The target was the N-terminal DNA binding domain of an iron dependent repressor from Oscillospiraceae.

Target sequence: MKQRRVTHLRYLMTIYELGQVMPEVGAAAVARTLNVSCPSVTRMLGVLMGKGLVVRERYGKIYLTDSGFLLARGFQEKVCTLQRLIPAMDLCLTQEELLETACLLAAALPQHVLEKAGK

Starting nanobody, numbered sequentially along its chain: EVQLVESGGGLVQPGGSLRLSCAASDYTSGLYNVGWYRQAPGKGREFVAAIMDYGSTHYADSVKGRFTISRDNSKNTVYLQMNSLRAEDTAVYYCAAVSKDYPLETYWGQGTQVTVSS

Predicted starting complex, target first:
């Protein structure tokens, strides 16, 4: 259950992050960023559209809805904060393990918890 | 406030090369996700290339194979290596980035001029 939610939030965050630095976000850019296949991205976009979190235009442009945007931005803020805080625990994580740990924890923590710690 | 500083622009002949750099003006700021854009006189701003914090790179079709975006985390700097330059690459080049030390919003630099002329 939480594993599926983390995966959905990671997709939303990736779409959001690409949109911060690119004018248009397509499935290929998402696939390259997440290191997954384009068919996998297409299937997940269908799920996210069904949840009202993304919209896909003809010819492949992806946009977040207002709800998708709020979830993505909130998740990104938590993940980035945790990526700064977790290394202080001296756990010797690889970059991939750090990201995975930060994402799992960000999905589990109440929304307000990191507001103080992010300072 | 975070300011991005582009450098490395200049005048170059067709077929030549330039390397642009993008760094935060605040020494303690790191760059997260970074993109390069360009704007020629009388035209709109055009996407060139982007590099994500985890290393993935993305290019406009017009520059694929000629431009390479890269990052040096030890210097908190992102580079755009531009090879085989053409007259149509003439533009002001802007870097856009998300700062690690400030709110996760996109910040823009003031631009660096690249001119490709005989």
């Amino acid at each position: 259950m939480k594993q599926r939610r983390v995966t959905h939030l990671r997709y939303l965050m990736t779409i959001y992050e690409l949109g911060q630095v690119m004018p248009e976000v397509g499935a290929a850019a998402v696939a390259r960023t997440l290191n997954v296949s384009c068919p996998s991205v297409t299937r997940m976009l269908g799920v996210l559209m069904g949840k009202g979190l993304v919209v896909r235009e003809r010819y492949g442009k992806i946009y977040l809805t207002d709800s998708g945007f709020l979830l993505a931005r909130g998740f990104q803020e938590k993940v980035c904060t945790l990526q700064r805080l977790i290394p202080a625990m001296d756990l010797c994580l690889t970059q991939e393990e750090l990201l995975e740990t930060a994402c799992l924890l960000a999905a589990a923590l109440p929304q307000h918890v990191l507001e103080k710690a992010g300072k | 406030e975070v300011q991005l500083v582009e450098s490395g622009g200049g005048l170059v002949q067709p077929g030549g090369s330039l390397r642009l750099s993008c760094a935060a003006s605040d020494y303690t700021s790191g760059l997260y996700n970074v993109g390069w854009y360009r704007q020629a006189p009388g035209k709109g701003r055009e996407f060139v290339a982007a590099i994500m914090d985890y290393g993935s790179t993305h290019y406009a079709d017009s520059v694929k194979g000629r431009f390479t975006i890269s990052r040096d985390n030890s210097k908190n700097t992102v580079y755009l290596q531009m090879n085989s330059l053409r007259a149509e690459d003439t533009a002001v080049y802007y870097c856009a980035a998300v700062s690690k030390d400030y709110p996760l919003e996109t910040y823009w630099g003031q631009g660096t001029q690249v001119t490709v002329s005989s």

All structures and binding outcomes described here were predicted by computer, not measured.

## Candidate 1

The change p.Tyr54His, in CDR2, left predicted affinity about the same. Tyr54 had hydrogen-bonded to target Gln83 and rested against Leu99, whereas histidine met target Thr33 and bonded to its backbone. One set of contacts apparently compensated for the other. The starting nanobody remained the template.

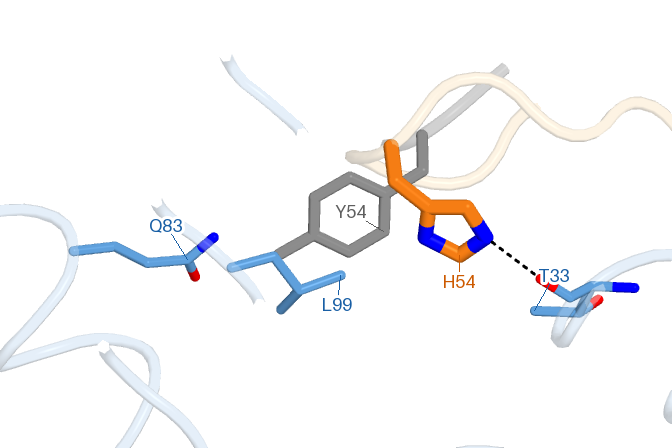
Close-up of p.Tyr54His, with the old side chain gray, the new one orange, and target Thr33, Gln83 and Leu99 blue. In every panel, a dashed line is a polar contact in that particular model; the discussion ignores those that don't recur across predictions.

## Candidate 2

With p.Tyr32Asn/p.Tyr54Trp/p.His58Gly, predicted affinity decreased sharply. Tyr32 had hydrogen-bonded to target Glu17, while His58 had bonded to target Thr33 and nestled among Leu18, Met22, Ala29 and Arg32. Losing both rings plausibly left gaps, but the complex could not be modelled reliably.

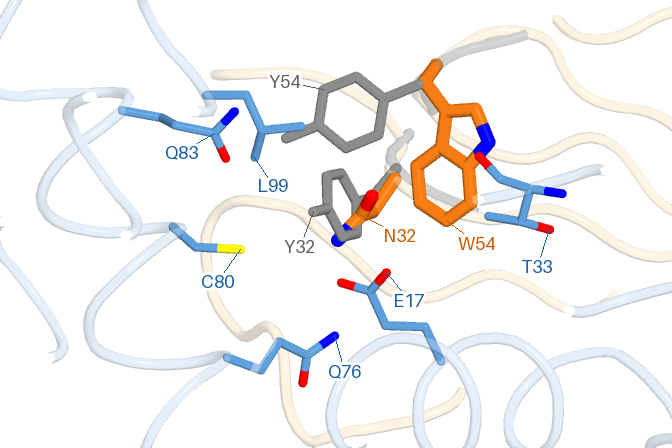
The changes p.Tyr32Asn/p.Tyr54Trp, overlaid on the template's pose, with target Glu17, Cys80, Gln83 and Leu99.

## Candidate 3

On its own, p.Met52Arg was predicted to be severely damaging. This CDR2 methionine had lain against target Glu17, Leu18 and Val21. No dependable binding geometry emerged, but burying a charge in this largely nonpolar patch was probably costly, even with a glutamate nearby.

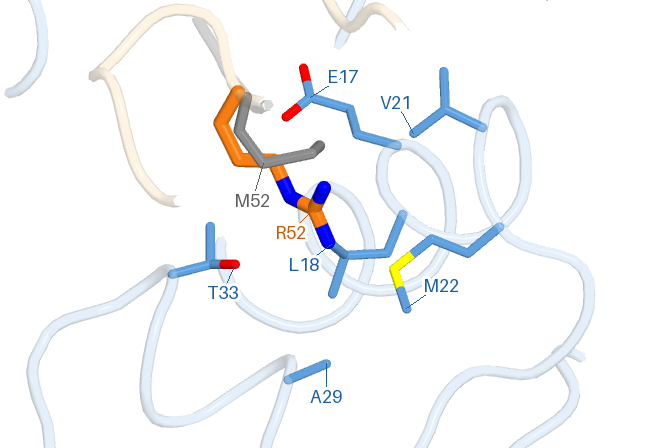
The change p.Met52Arg, overlaid on the template's pose, with target Glu17, Leu18 and Val21.

## Candidate 4

The p.Tyr32Ala/p.His58Gln/p.Thr106Asp variant was expected to be a much weaker binder. Its placement was uncertain. Alanine could not reproduce Tyr32's bond to target Glu17, and glutamine, though able to hydrogen-bond, lacked His58's flat ring. Thr106, in CDR3, had only grazed target Gln20.

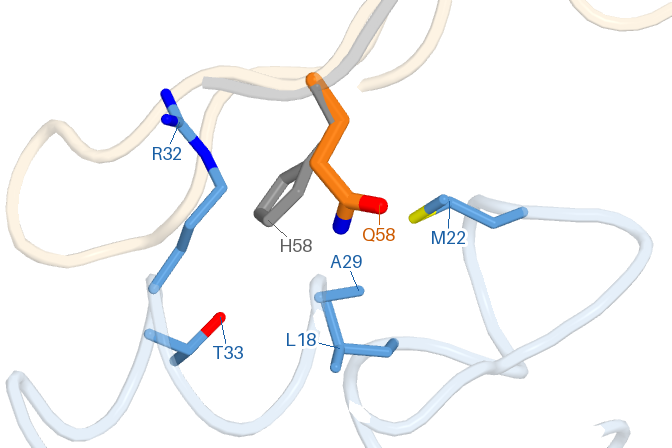
The change p.His58Gln, overlaid on the template's pose, with target Leu18, Met22, Arg32 and Thr33.

## Candidate 5

Together, p.Asn33Val/p.Val34Ser/p.Ser56Leu were expected to hurt binding. In CDR1, Asn33 had leaned on target Val21, which Val34 scarcely reached. Leucine removed the Ser56 hydroxyl, a hydrogen-bond partner for target Thr33. That loss may have mattered, although no trustworthy model showed the new arrangement.

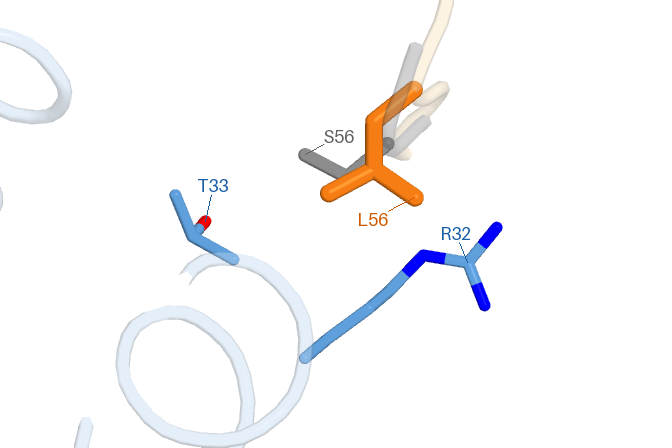
The change p.Ser56Leu beside target Arg32 and Thr33.

## Candidate 6

After p.Tyr54Asp/p.Thr57Ser/p.Leu104Ile, predicted affinity decreased. Thr57 had bonded to target Arg32 through its backbone, which serine could in principle still do. Aspartate replaced a ring beside target Leu99 with a charge, and isoleucine reshaped a side chain lying on target Gln76, Glu77 and Cys80. Without a reliable structure, the cause stayed unresolved.

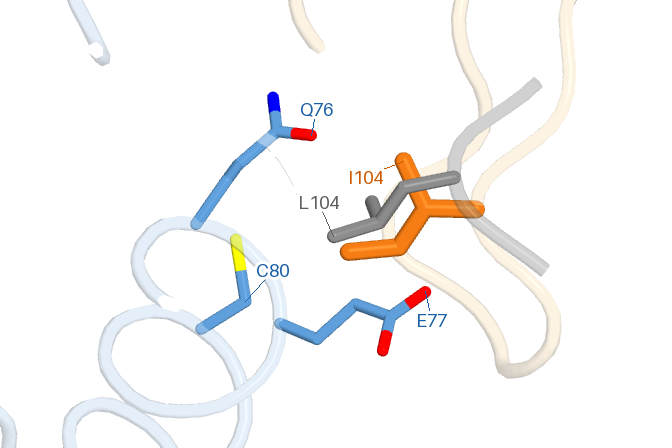
The change p.Leu104Ile beside target Gln76, Glu77 and Cys80.

## Candidate 7

The combination p.Tyr32Arg/p.Ser56Lys/p.His58Pro was predicted to be highly damaging. It replaced Tyr32's ring and both side chains that had hydrogen-bonded to target Thr33. Proline may also have distorted the strand, and lysine may have repelled target Arg32, but the binder could not be positioned with confidence.

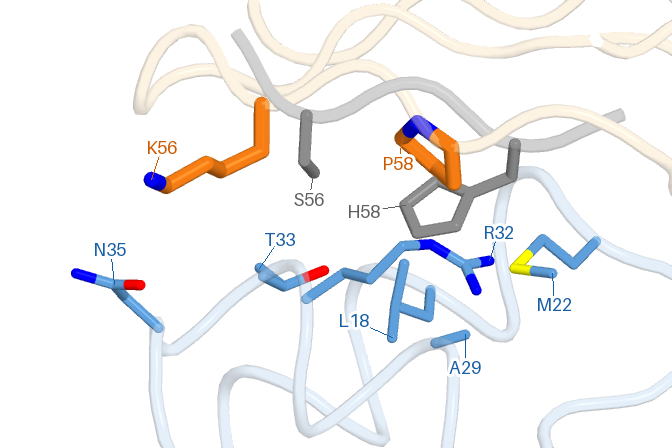
The changes p.Ser56Lys/p.His58Pro with target Leu18, Met22, Arg32 and Thr33.

## Candidate 8

The changes p.Tyr32Leu/p.Val34Thr/p.Tyr54Phe were predicted to be tolerated, without improving on the template. Leu32 gave up the contacts with target Glu17 and Cys80, and Thr34 stayed peripheral. Phe54 lost the bond to target Gln83 but lay against Gln95 and Leu99. In this combination, neither tyrosine's hydrogen bond appeared essential.

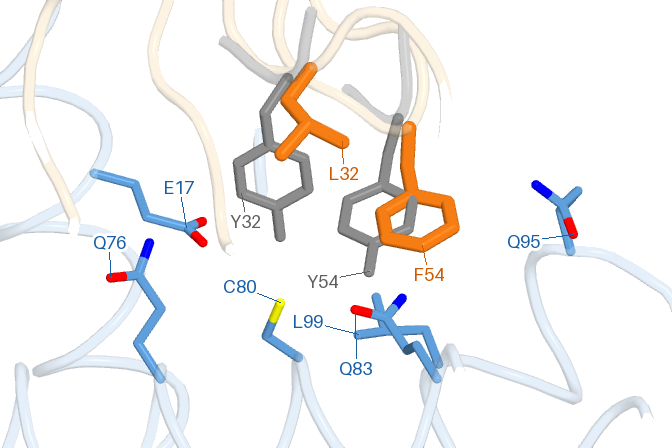
The changes p.Tyr32Leu/p.Tyr54Phe with target Glu17, Cys80, Gln83, Gln95 and Leu99.

## Candidate 9

Introducing p.Thr57Ile/p.His58Lys/p.Val98Leu greatly decreased predicted affinity. The model gave no clear binding mode. Lysine probably fitted poorly where His58's ring had sat, and leucine added bulk where Val98 had met target Gln20. Every His58 replacement so far had accompanied a large loss, though none was tested alone.

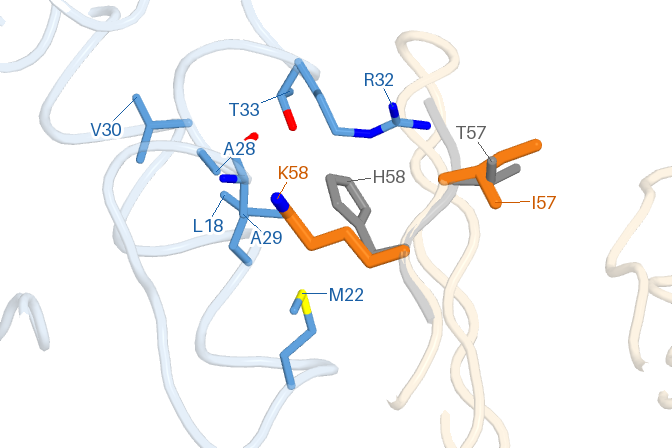
The changes p.Thr57Ile/p.His58Lys, overlaid on the template's pose, with target Leu18, Met22, Ala29, Arg32 and Thr33.

## Candidate 10

The single change p.Tyr54Val greatly increased predicted affinity, and this candidate became the template. Valine lost the bond to target Gln83 and only brushed Thr33 and Leu99, so contacts did not explain the gain. A compact, uncharged side chain may have let CDR2 settle more easily than the rings had.

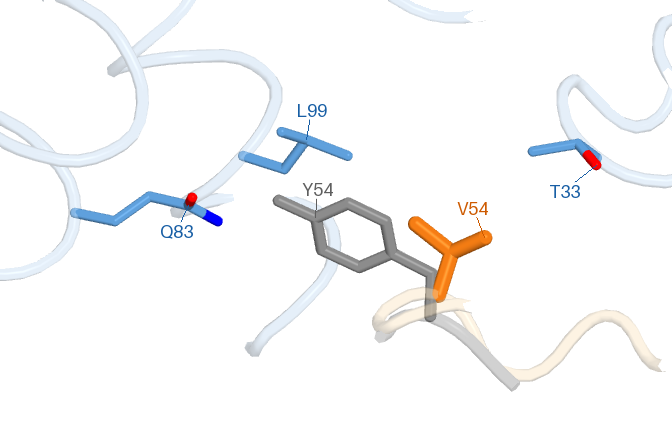
The change p.Tyr54Val with target Thr33, Gln83 and Leu99.

## Candidate 11

On the new template, p.Leu31Phe/p.Val54Asp/p.Pro103Gly was expected to hurt binding badly. Pro103 had rested on target Gln76 and Cys80, its backbone bonded to target Gln20, whereas glycine made no lasting contact. Asp54 only skimmed target Thr33, and binder Tyr32 lost its hold. New contacts, including Phe31 against target Gln83, did not compensate. Proline's rigidity may have been organizing CDR3.

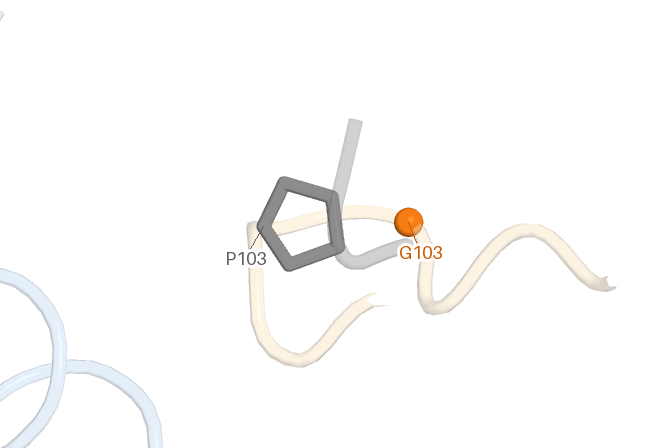
The change p.Pro103Gly, with the old binder overlaid on the new pose and no target residue near enough to draw.

## Candidate 12

The p.Ser56Pro/p.Thr57Asn/p.Leu104Gly variant was expected to be a weaker binder. Pro56 stayed against target Arg32 and Thr33, and Asn57's backbone bonded to that arginine, but binder positions 56 and 58 both lost their bonds to target Thr33. Gly104 also gave up leucine's contact with target Arg73. The disturbed CDR2 hydrogen bonds offered one plausible explanation.

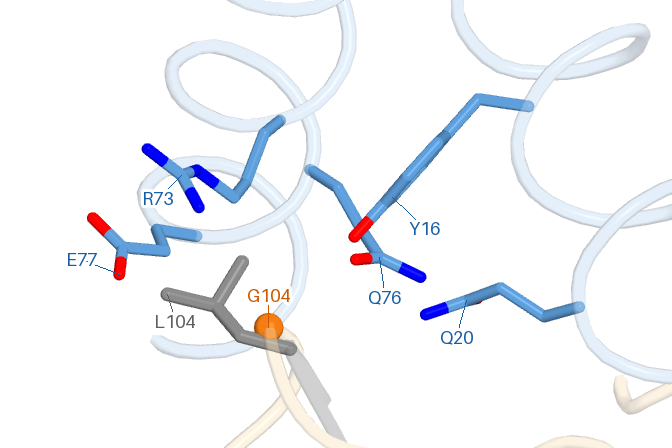
The change p.Leu104Gly with target Tyr16, Gln20, Arg73 and Gln76.

## Candidate 13

In CDR3, p.Lys100Arg/p.Tyr102Arg was predicted to be advantageous, and both changes entered the template. Lys100's backbone bond to target Arg84 gave way to glancing contacts with Cys80, Gln83 and Arg84. Position 102 had no steady partner before or after, while Leu104 gained contact with target Tyr16. These shifts did not clearly explain the benefit or assign it to either arginine.

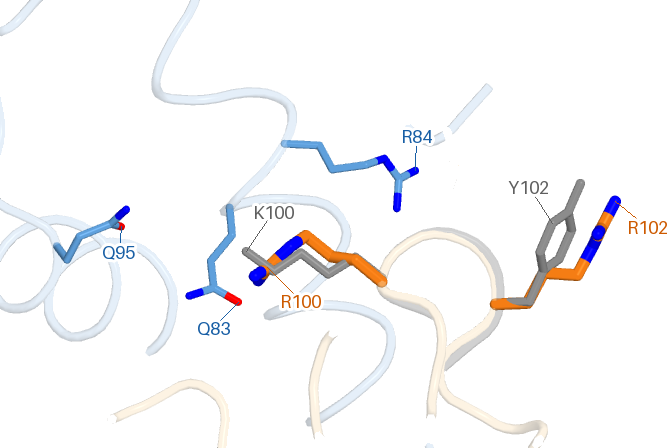
The changes p.Lys100Arg/p.Tyr102Arg with target Gln83, Arg84 and Gln95.

## Candidate 14

With p.Asp101Tyr, predicted affinity was essentially unchanged, and the template was kept. Aspartate had lightly touched target Arg84, while tyrosine found no stable partner. Binder Leu104 took over Pro103's contacts with target Gln20 and Gln76, suggesting that the loop could shift at little cost.

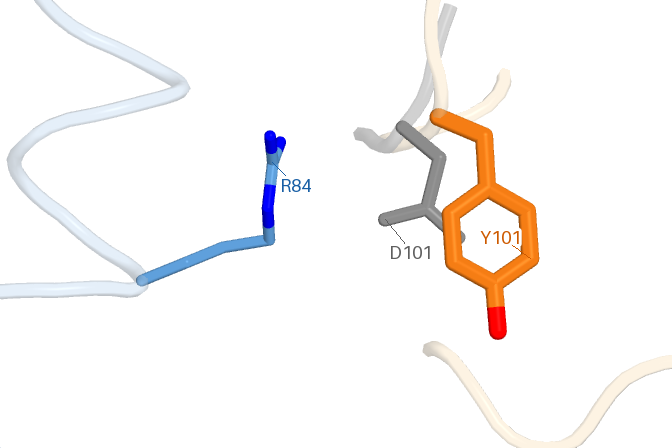
The change p.Asp101Tyr beside target Arg84.

## Candidate 15

The charge reversal p.Arg100Glu decreased predicted affinity. Glutamate kept a marginal contact with target Arg84 but lost those with Cys80 and Gln83, and binder Ala50 parted from target Val21. Local attraction to that arginine should have favored glutamate, so the better showing of lysine and arginine here may have reflected overall charge or loop shape.

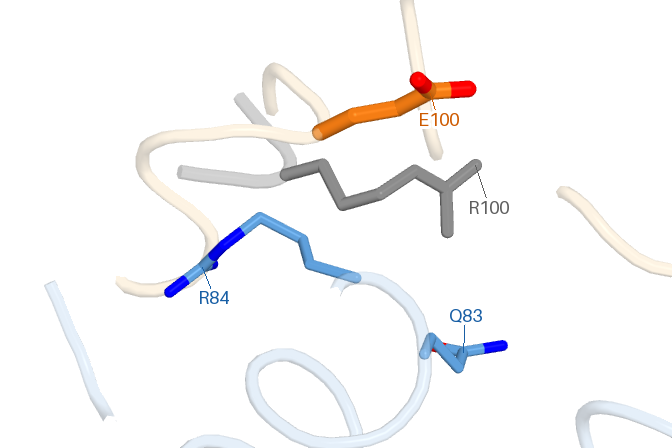
The change p.Arg100Glu beside target Gln83 and Arg84.

## Candidate 16

The set p.Tyr32Asn/p.Thr57Val/p.Leu104Ile was predicted to be damaging. Asn32 no longer engaged target Glu17 or Cys80, Val57 preserved the backbone bond to target Arg32, and Ile104 exchanged target Tyr16 for Glu77. Since candidate 8 had tolerated losing Tyr32's contacts, their absence was only a possible cause.

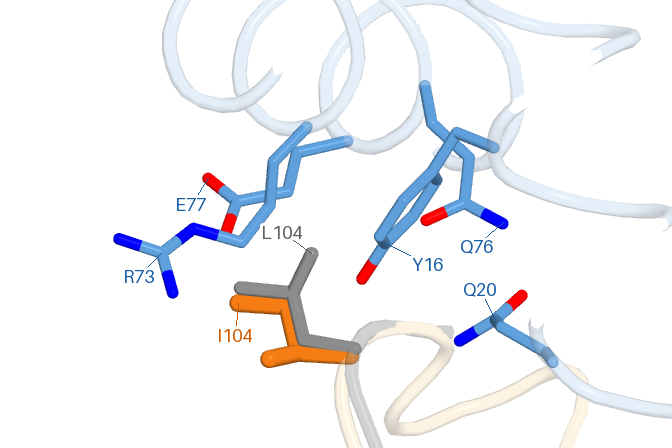
The change p.Leu104Ile with target Tyr16, Arg73 and Glu77.

## Candidate 17

The pair p.Pro103Leu/p.Thr106Asn was expected to hurt binding. Leu103 retained proline's contacts and added target Glu77, and Asn106 bonded to the backbone of target Gln20. However, binder Tyr37 and Leu104 lost their packing against target Val21 and Tyr16, respectively. As in candidate 11, removing proline may have disturbed the wider fit.

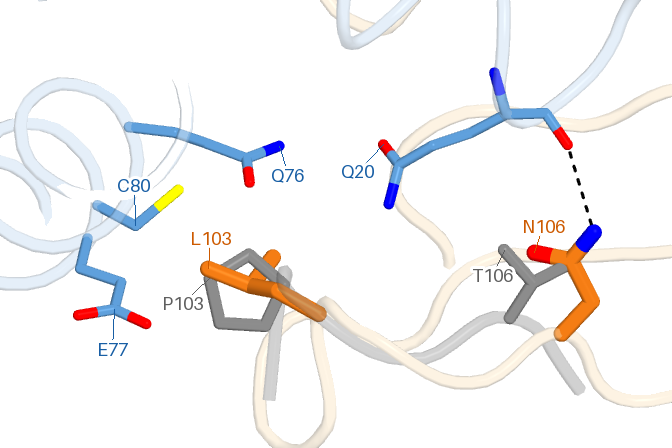
The changes p.Pro103Leu/p.Thr106Asn with target Gln20, Gln76, Glu77 and Cys80.

## Candidate 18

With p.Val34Met/p.Ala50Glu/p.Leu104Asp, the nanobody was expected to be a far weaker binder. Ala50 had sat against target Val21, and Leu104 against target Tyr16 and Arg73. No convincing complex emerged, but a larger, charged residue probably suited the valine poorly, and Asp104 may have been repelled by target Glu77.

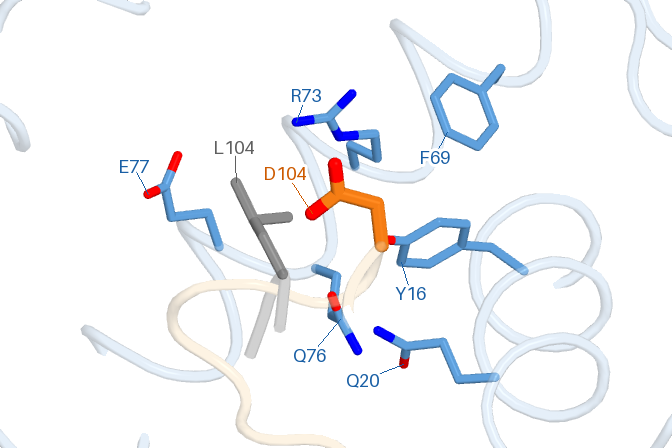
The change p.Leu104Asp, overlaid on the template's pose, with target Tyr16, Arg73 and Glu77.

## Candidate 19

Combining p.Leu31Phe/p.Leu104Gly/p.Thr106Val increased predicted affinity, and all three changes were kept. Position 31 still had no steady partner, and Gly104 surrendered leucine's packing, but Val106 settled against target Gln20. Elsewhere, Tyr32 gained a bond to target Gln76, while Val54 and Arg100 closed onto target Thr33 and Gln83, respectively. Less bulk in CDR3 may have allowed closer seating, although no single change could be credited.

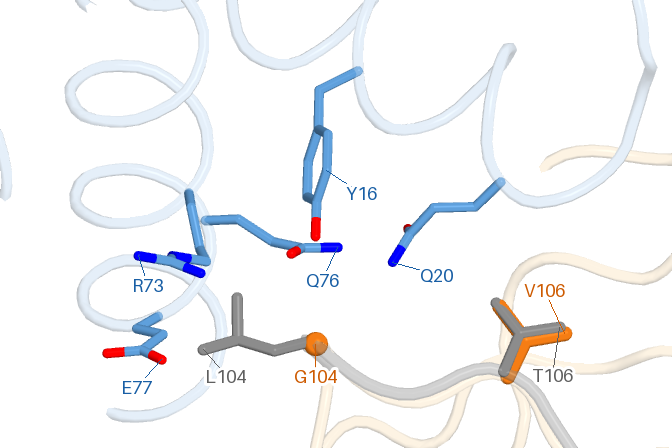
The changes p.Leu104Gly/p.Thr106Val with target Tyr16, Gln20, Arg73 and Gln76.

## What the predictions favored

Candidate 19 was the best design overall. It carried p.Leu31Phe/p.Tyr54Val/p.Lys100Arg/p.Tyr102Arg/p.Leu104Gly/p.Thr106Val, had a confidently modelled interface, and was expected to be a much stronger binder than the starting nanobody.

Final sequence: EVQLVESGGGLVQPGGSLRLSCAASDYTSGFYNVGWYRQAPGKGREFVAAIMDVGSTHYADSVKGRFTISRDNSKNTVYLQMNSLRAEDTAVYYCAAVSRDRPGEVYWGQGTQVTVSS

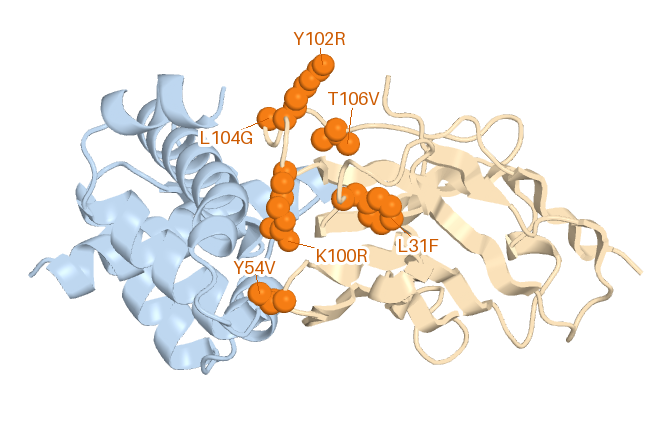
The final complex, with the target pale blue, the binder pale orange, and side chains differing from the start as orange spheres.

The predictions favored covering the target's nonpolar Leu18, Val21, Met22 and Pro23 with aromatic or nonpolar side chains: framework Tyr37 and Phe47, which were never varied, and CDR2 Ala50, Met52 and His58. Beside this core, Ser56 and His58 supplied hydrogen bonds to target Thr33, and compact valine at binder position 54 gave the clearest single gain. Tyr32 bridged target Glu17, Gln76 and Cys80, although leucine was tolerated there in one combination.

In CDR3, the favored arrangement placed Val98 and Val106 against target Gln20, rigid Pro103 against target Gln76, Glu77 and Cys80, and Arg100 beside target Gln83. Asp101 formed a salt bridge with target Arg84, though it had been replaceable earlier. Glycine at binder position 104 appeared in both a gain and a loss, so its value remained uncertain.

The predictions argued most directly against arginine at binder position 52 and glutamate at 100. Combined changes also cautioned against replacing Ser56, His58 or Pro103, and against acidic side chains at positions 50, 54 and 104.